# Designing a minibinder against a Bacillaceae ribosomal-protein-alanine N-acetyltransferase

The site on this Bacillaceae ribosomal-protein-alanine N-acetyltransferase posed a problem of mixed chemistry. One helix presented isoleucine, alanine and methionine side chains among charged and polar neighbours, with more polar groups on the loops nearby. Covering such a surface means weighing nonpolar contact against the cost of taking water away from polar atoms. All structures and binding effects described here were computed, not measured.

Target sequence: MFMTERCELLAISAKDYESVLMLYVDEDVRKYLDGTVDEISFAIRFQMMLESNHYWTVRLKATNEFIGLVCLDTGHDRINTEIGYQFLPAFWGKGYAKEVIEKVIEYGFHSLNLTTIVAETPTLNERACRLLKRVGMKCEKTLKRFGSDQSMFSIQKGAWHRVNNMINR

Starting 72-residue minibinder: DDREEIRRLYREAARAAERGDEEGFHRYYSRLVTEMKANREEFLEAVREIYREDPPLARVLAEYLAEQYGGR

In silico complex, binder last:
Amino acid sequence: MFMTERCELLAISAKDYESVLMLYVDEDVRKYLDGTVDEISFAIRFQMMLESNHYWTVRLKATNEFIGLVCLDTGHDRINTEIGYQFLPAFWGKGYAKEVIEKVIEYGFHSLNLTTIVAETPTLNERACRLLKRVGMKCEKTLKRFGSDQSMFSIQKGAWHRVNNMINR
Amino acid sequence: DDREEIRRLYREAARAAERGDEEGFHRYYSRLVTEMKANREEFLEAVREIYREDPPLARVLAEYLAEQYGGR
């Protein structure tokens, strides 16, 4: 478990099933993630999340409301660790995603000793692309997956140190 | 019992996914759907057991479904 200014990140547990399901059946959340997921497929994926150790639920400290899910997992290239995130639409546009993603990047570099973190989003998902840039990631290339263009972002541990120094000034 | 049948169906669905047998996959997967609807708690425990016994095989089905339906 670890915290941001406004959020608490808790290791995912069996009790989180219904909360996390809300993300996977929400059409707005899943718009750029290849659509909603039926509950049976979700149940199988949820067990994978429980076994991973690097999936966290995100809750507001003030209200204990579930607002999202964040993870560090093996990326599509099977080499780099990828950050993934989903937040309920009611909590978009309030800076929660940026706050949480920054904390998880810091954890990945300093607690897990990762050297590179990547993220992938459809190029058409302009909101996600802007968010990833604002947390200091750079778009490295465009790939085709699932019949659409994907933008691949990355950040190196060395670059993250420089971003932190600038923010703390 | 229900637990043993769920575990068998899961393994068969995972193996069908590995070998690209779409017809076999759908046949086993539809039966898994039936078992899940009948008893979600028993289904989840069976899947947890497979993860303990054969983690690589257990992940095959999870990854196959995630890949078919996009990201995480």
């Amino acid at each position: 478990m670890f915290m941001t200014e406004r959020c608490e990140l808790l290791a995912i547990s069996a009790k989180d099933y219904e909360s996390v399901l809300m993300l996977y059946v929400d059409e707005d959340v899943r718009k750029y993630l290849d659509g909603t997921v039926d509950e049976i497929s979700f149940a199988i994926r949820f067990q994978m999340m429980l076994e991973s150790n690097h999936y966290w639920t995100v809750r507001l400290k003030a209200t204990n409301e579930f607002i999202g899910l964040v993870c560090l997992d093996t990326g599509h290239d099977r080499i780099n660790t990828e950050i993934g995130y989903q937040f309920l639409p009611a909590f978009w546009g309030k800076g929660y995603a940026k706050e949480v993603i920054e904390k998880v990047i810091e954890y990945g570099f300093h607690s897990l000793n990762l050297t590179t973190i990547v993220a992938e989003t459809p190029t058409l998902n302009e909101r996600a692309c802007r968010l990833l840039k604002r947390v200091g990631m750079k778009c490295e290339k465009t790939l085709k997956r699932f019949g659409s263009d994907q933008s691949m972002f990355s950040i190196q541990k060395g670059a993250w140190h420089r971003v932190n120094n600038m923010i703390n000034r | 019992d229900d637990r043993e049948e769920i575990r068998r169906l899961y393994r068969e669905a995972a193996r069908a996914a590995e070998r690209g047998d779409e017809e076999g996959f759908h046949r086993y997967y539809s039966r898994l759907v039936t078992e899940m609807k009948a008893n979600r708690e028993e289904f989840l425990e069976a899947v947890r057991e497979i993860y303990r016994e054969d983690p690589p095989l257990a992940r095959v089905l999870a990854e196959y479904l995630a890949e078919q339906y996009g990201g995480r």

Helices 2, 3 and 4 of the binder lay against the target helix carrying I40, A43, I44, Q47 and M48, while the binder's C-terminal tail made polar contacts nearby. All mutations were in the binder. Each mutant was built on and compared with the baseline, the best design up to that point, beginning with the starting sequence.

## M36F

M36F was predicted to improve binding and became the baseline. In binder helix 2, methionine had rested against target E39 and I40. Phenylalanine kept that footing and also reached target A43. A broad, rigid ring probably covered this small nonpolar patch better than a flexible chain, although contacts elsewhere shifted too.

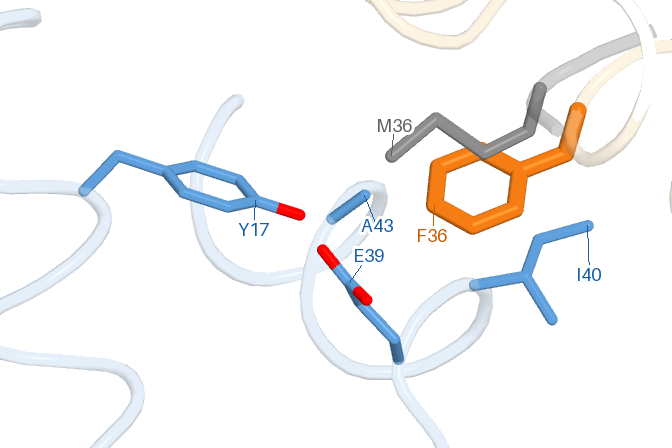
M36F beside target Y17, E39, I40 and A43, with the old side chain gray, the new one orange and target residues blue. Throughout, dashed lines are the polar contacts of just the one model drawn; some don't hold up in repeat predictions, and the text doesn't count them.

## L65N

Predicted binding was essentially unchanged by L65N, which was not kept. Leucine in binder helix 4 had touched target S41, and asparagine preserved the contact while adding a hydrogen bond to it. The new bond may only have repaid the cost of removing water from the amide.

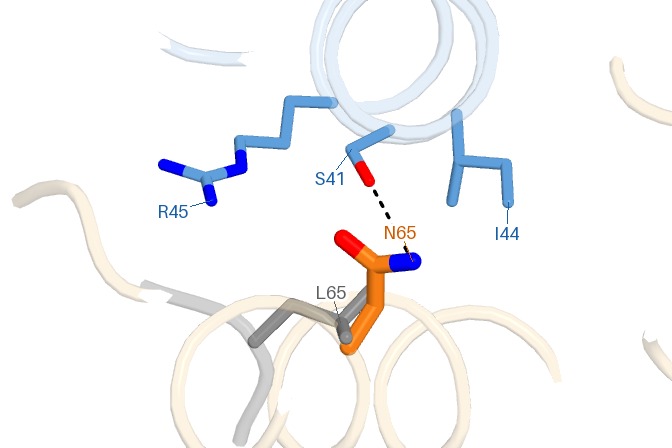
L65N with target S41, I44 and R45.

## Y29F + L65E + R72Y

The modelled interface deteriorated with Y29F + L65E + R72Y, so the baseline stood. Binder F29, in helix 2, added target I44 to the existing I40 contact. Binder E65 hydrogen-bonded to target S41 and formed a salt bridge with R45, and Y72 in the tail engaged target H76. Elsewhere the binder lost contacts with target Q47, M48 and E51. The local gains did not add up to a benefit, and no single mutation could be blamed.

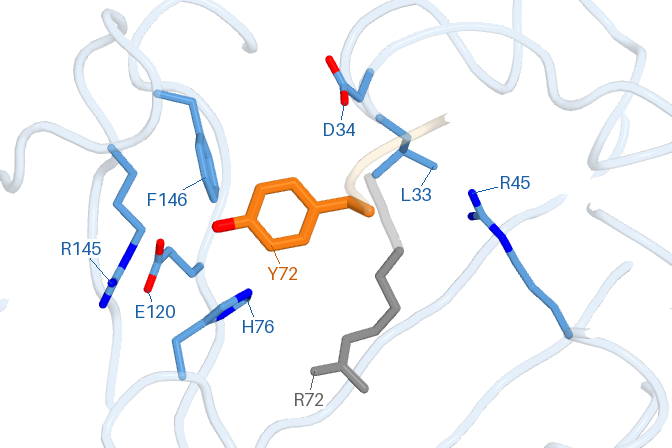
R72Y with target residues including L33, D34, R45 and H76.

## L44F

L44F was expected to enhance affinity and was carried forward. Leucine in binder helix 3 had contacted target Y17, A43 and Q47, whereas phenylalanine touched only Y17 and A43. Binder R40 also lost its salt bridge to target E18. The pattern of contacts did not explain the gain, though an aromatic ring may have fitted more snugly beside the target tyrosine.

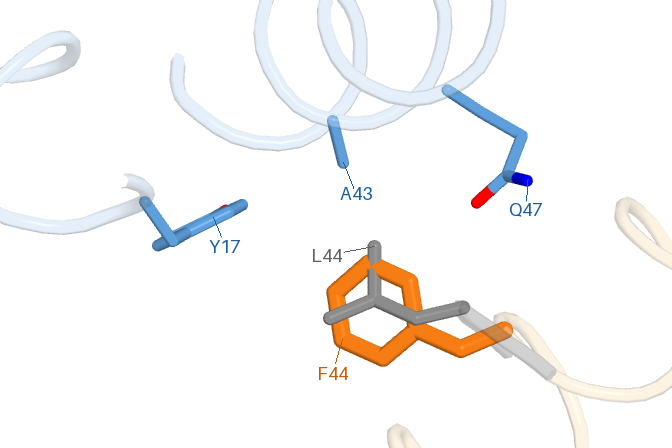
L44F with target Y17, A43 and Q47.

## L32K

L32K was expected to be a much weaker binder and was dropped. Leucine in binder helix 2 had only grazed target I40 and I44, yet with lysine there the complex could not be modelled reliably. The charge may have been forced into a nonpolar space or disturbed the binder's own helix packing, but no dependable structure was available to check either idea.

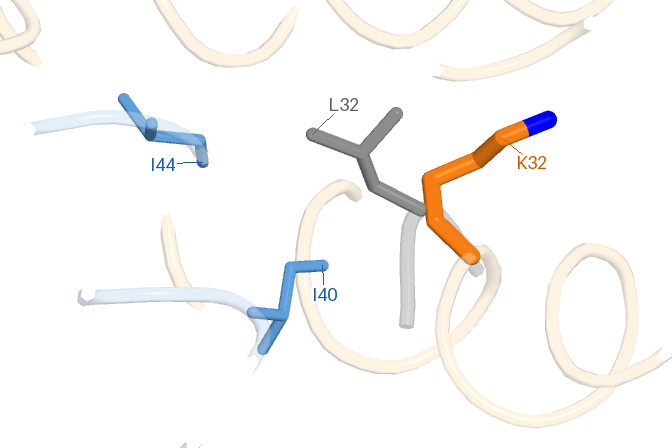
L32K, laid onto the earlier design's pose, with target I40 and I44.

## D2A + K37E + Y51F

The modelled interface improved with D2A + K37E + Y51F, and all three entered the baseline. Binder positions 2 and 37, in helices 1 and 2, had no persistent contact with the target before or after. In helix 3, F51 met target Q47, M48 and E51 just as tyrosine had. Shedding a hydroxyl beside the methionine could have helped, as could the altered surface charges, but the contributions were not separated.

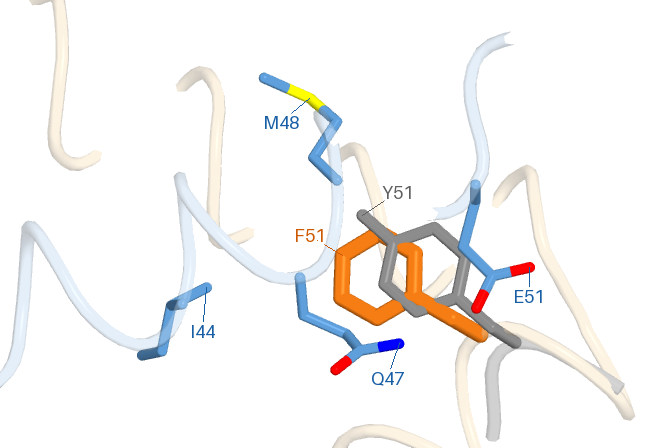
Y51F with target I44, Q47, M48 and E51.

## L65V

L65V was expected neither to help nor to hurt, and leucine stayed. In this baseline binder L65 touched target S41 and I44, while the shorter valine reached only S41. Together with the asparagine result, this suggested that the position depended little on leucine's nonpolar reach.

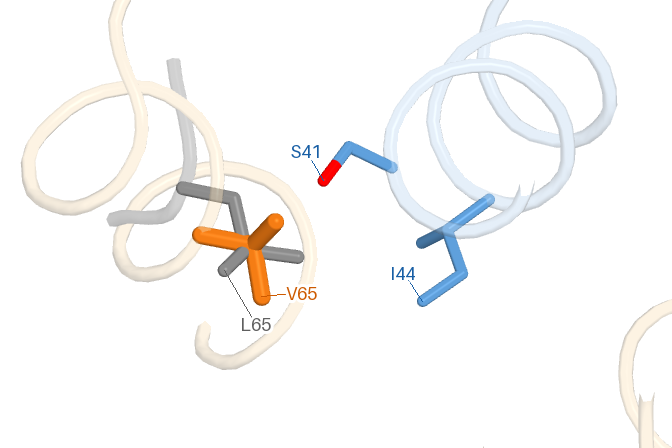
L65V with target S41 and I44.

## Y29E + R40H + R59Y

Y29E + R40H + R59Y was predicted to impair binding and was set aside. Binder E29 gave up tyrosine's contact with target I40 and its hydrogen bond to S41. Binder H40, in helix 3, lost the salt bridge to target E39, while Y59 in helix 4 stayed against target M48 as arginine had. Binder F36 also lost touch with target I40. Uncovering that isoleucine and losing the charge pair were both plausible causes.

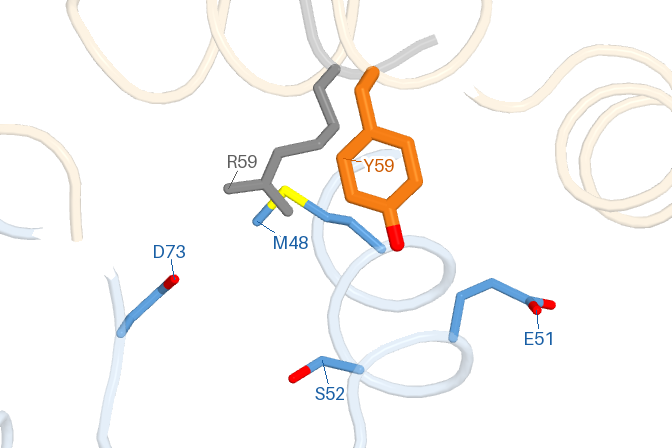
R59Y with target M48, E51, S52 and D73.

## F43D + R48Y + G71L

A large drop in affinity was predicted for F43D + R48Y + G71L, which went no further. In binder helix 3, D43 abandoned phenylalanine's contacts with target I40 and I44, while Y48 still touched target Q47. In the tail, L71 leaned on target R45 but lacked the hydrogen bonds that glycine's backbone had made with target R30, L33 and R45. A carboxylate is a poor partner for isoleucines, and leucine restricts a backbone more than glycine does, so either change could have contributed.

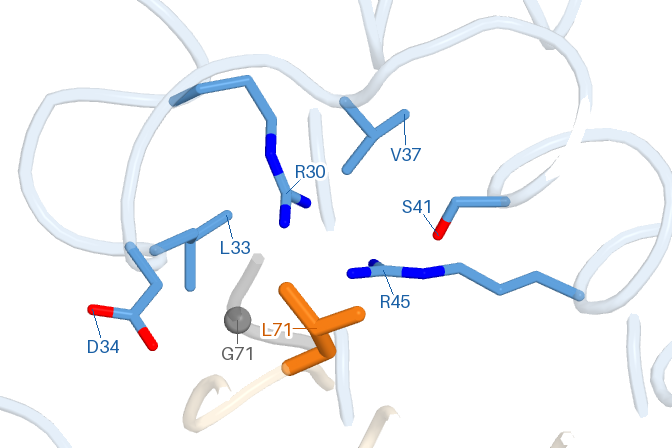
G71L with target R30, L33, D34, V37, S41 and R45.

## E35M

The modelled interface was about as good with E35M as without it, and the mutation was not adopted. Neither side chain at this position in binder helix 2 held a contact with the target, so the added nonpolar surface apparently had nothing to cover.

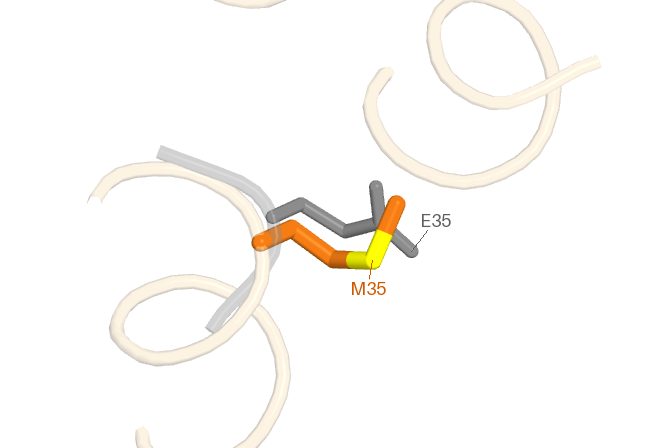
E35M, with no target residue close enough to be drawn.

## F43Y

F43Y was expected to hurt binding, and phenylalanine was retained. Binder Y43 kept the contacts with target I40 and I44, added A43 and hydrogen-bonded to the backbone of I40. However, binder F36 lost its contact with target A43. The hydroxyl may have crowded the neighbouring ring, or cost more to bury than its hydrogen bond returned.

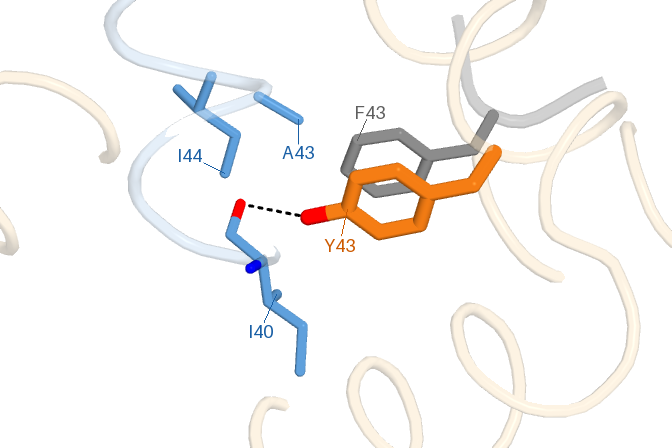
F43Y with target I40, A43 and I44.

## G24A

No real change in affinity was predicted for G24A, so the baseline remained. Alanine generally favors a helix more than glycine does, but this position in binder helix 2 made no lasting contact with the target in either form.

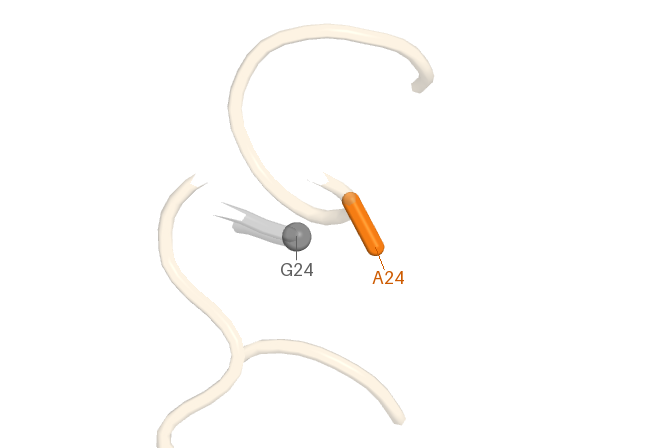
G24A, with no target residue near enough to appear.

## Y29M

Y29M was expected to bind about as well as the baseline and was not taken up. Methionine preserved tyrosine's contact with target I40 but lost the hydrogen bond to target S41. That bond therefore seemed dispensable, at least while the isoleucine stayed covered.

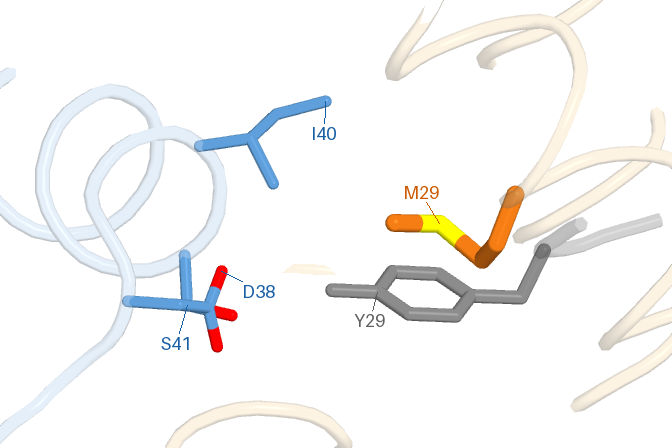
Y29M with target D38, I40 and S41.

## Y64H

Y64H left predicted binding about where it was, and tyrosine stayed. Neither ring at this position in binder helix 4 engaged the target consistently, which probably explained the tolerance.

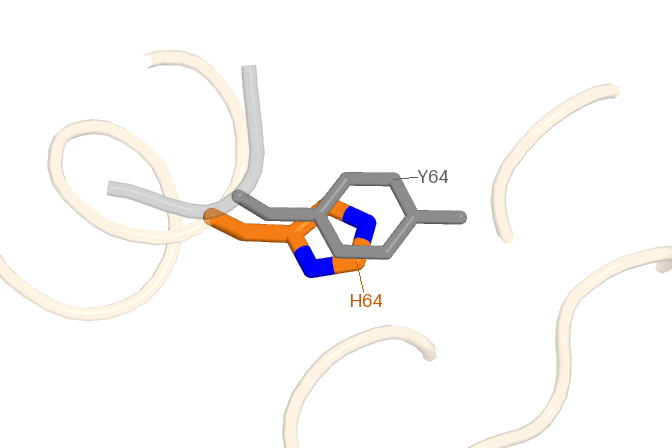
Y64H, with no target residue within drawing range.

## F36Y

F36Y was expected to reduce affinity and was discarded. Binder Y36 still lay against target E39 and I40 but no longer touched A43, the contact that phenylalanine had gained over methionine. The hydroxyl found no hydrogen-bond partner on the target and may have displaced the ring. Binder R72 also lost its backbone hydrogen bond to target R30.

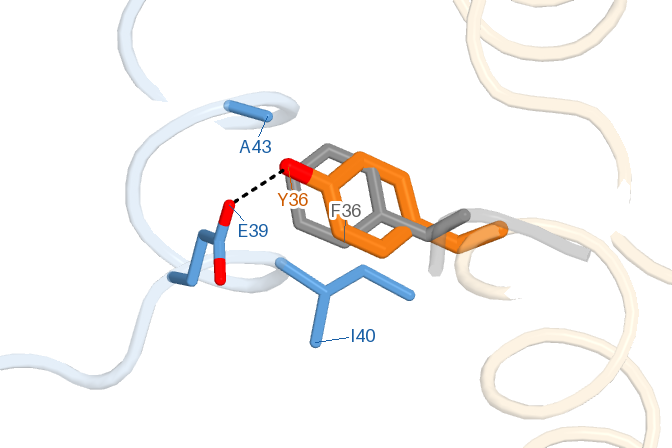
F36Y with target E39, I40 and A43.

## F36K

F36K was predicted to impair binding severely, leaving the baseline in place. Binder K36 touched target E39 and I40 and formed a salt bridge with E39, but lost target A43. Hydrogen bonds to target S41 and R30 disappeared elsewhere. Across the residues tried here, the position appeared to favor nonpolar cover, and a charge pair was no substitute.

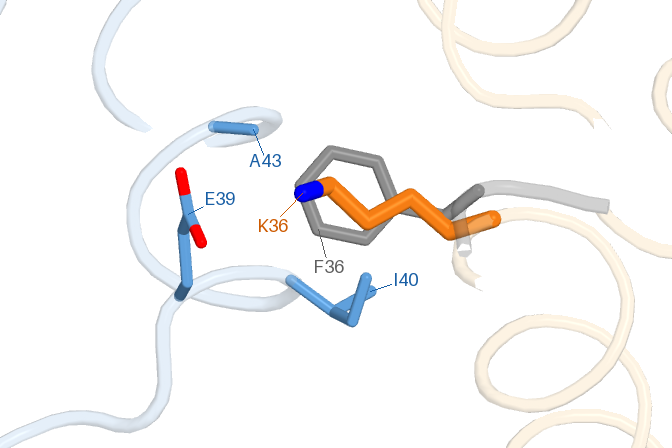
F36K with target E39, I40 and A43.

## V33S + R40V + R48S

V33S + R40V + R48S was expected to be a weaker binder and was not carried forward. In binder helix 2, S33 only brushed target I40, which valine had contacted firmly. In helix 3, V40 lost the salt bridge to target E39, and S48 scarcely reached target Q47. Each smaller side chain gave up something, so the loss could not be assigned to one.

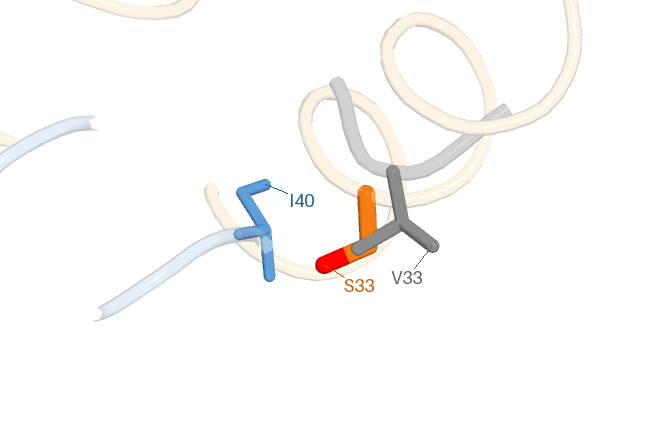
V33S with target I40.

## R72K

With R72K, expected affinity stayed about level, and arginine was kept. The backbone hydrogen bond from this last binder residue switched from target R30 to R45, and lysine formed a salt bridge with target E82. The tail's partners had varied between mutants, suggesting a mobile end where an extra polar contact was worth little.

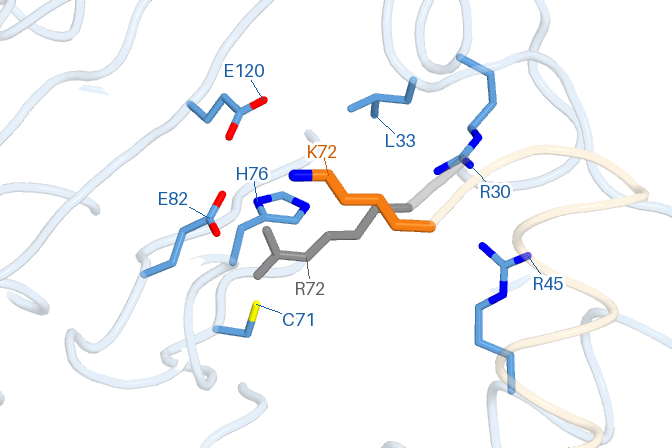
R72K with target residues including R30, R45, H76 and E82.

## The final design

The best design overall carried D2A + M36F + K37E + L44F + Y51F. It was predicted to bind far better than the starting design, and its interface was modelled with confidence.

Final sequence: DAREEIRRLYREAARAAERGDEEGFHRYYSRLVTEFEANREEFFEAVREIFREDPPLARVLAEYLAEQYGGR

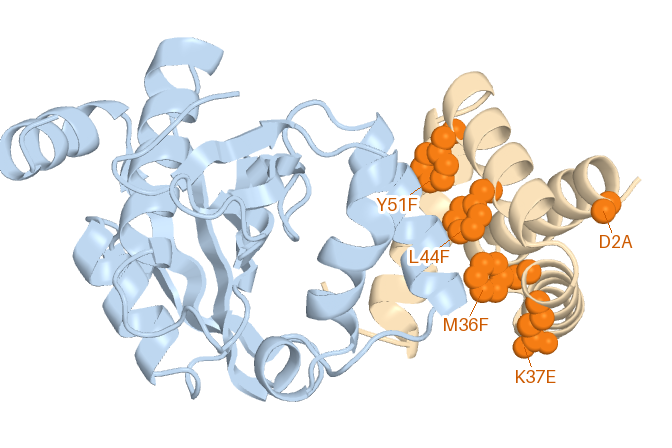
The whole final complex, with the target pale blue, the binder pale orange and side chains that differ from the start as orange spheres.

## What this target wants from a binder

The predictions favored nonpolar cover along the target helix from I40 to M48. Phenylalanine was preferred at binder position 36, over target E39, I40 and A43; at position 43, over target I40 and I44; and at position 44, beside target Y17 and A43. Binder F51, against target Q47, M48 and E51, belonged to a favorable combination but was never tested alone.

Around these rings, the models supported keeping leucine at binder position 32 and covering target I40 with tyrosine or methionine at position 29. Binder V33 against target I40, R40 paired with target E39, R48 against target Q47 and G71 in the tail also seemed worth keeping, though they were changed only in combinations. Binder positions 24, 35, 64, 65 and 72 tolerated the single mutations tried.

The predictions argued against adding polarity to the nonpolar centre. Lysine at binder position 32 or 36 was very costly, aspartate at 43 was part of a strongly disfavored mutant, and even a tyrosine hydroxyl at 36 or 43 reduced expected affinity. A new hydrogen bond or salt bridge was not in itself enough to improve the modelled interface.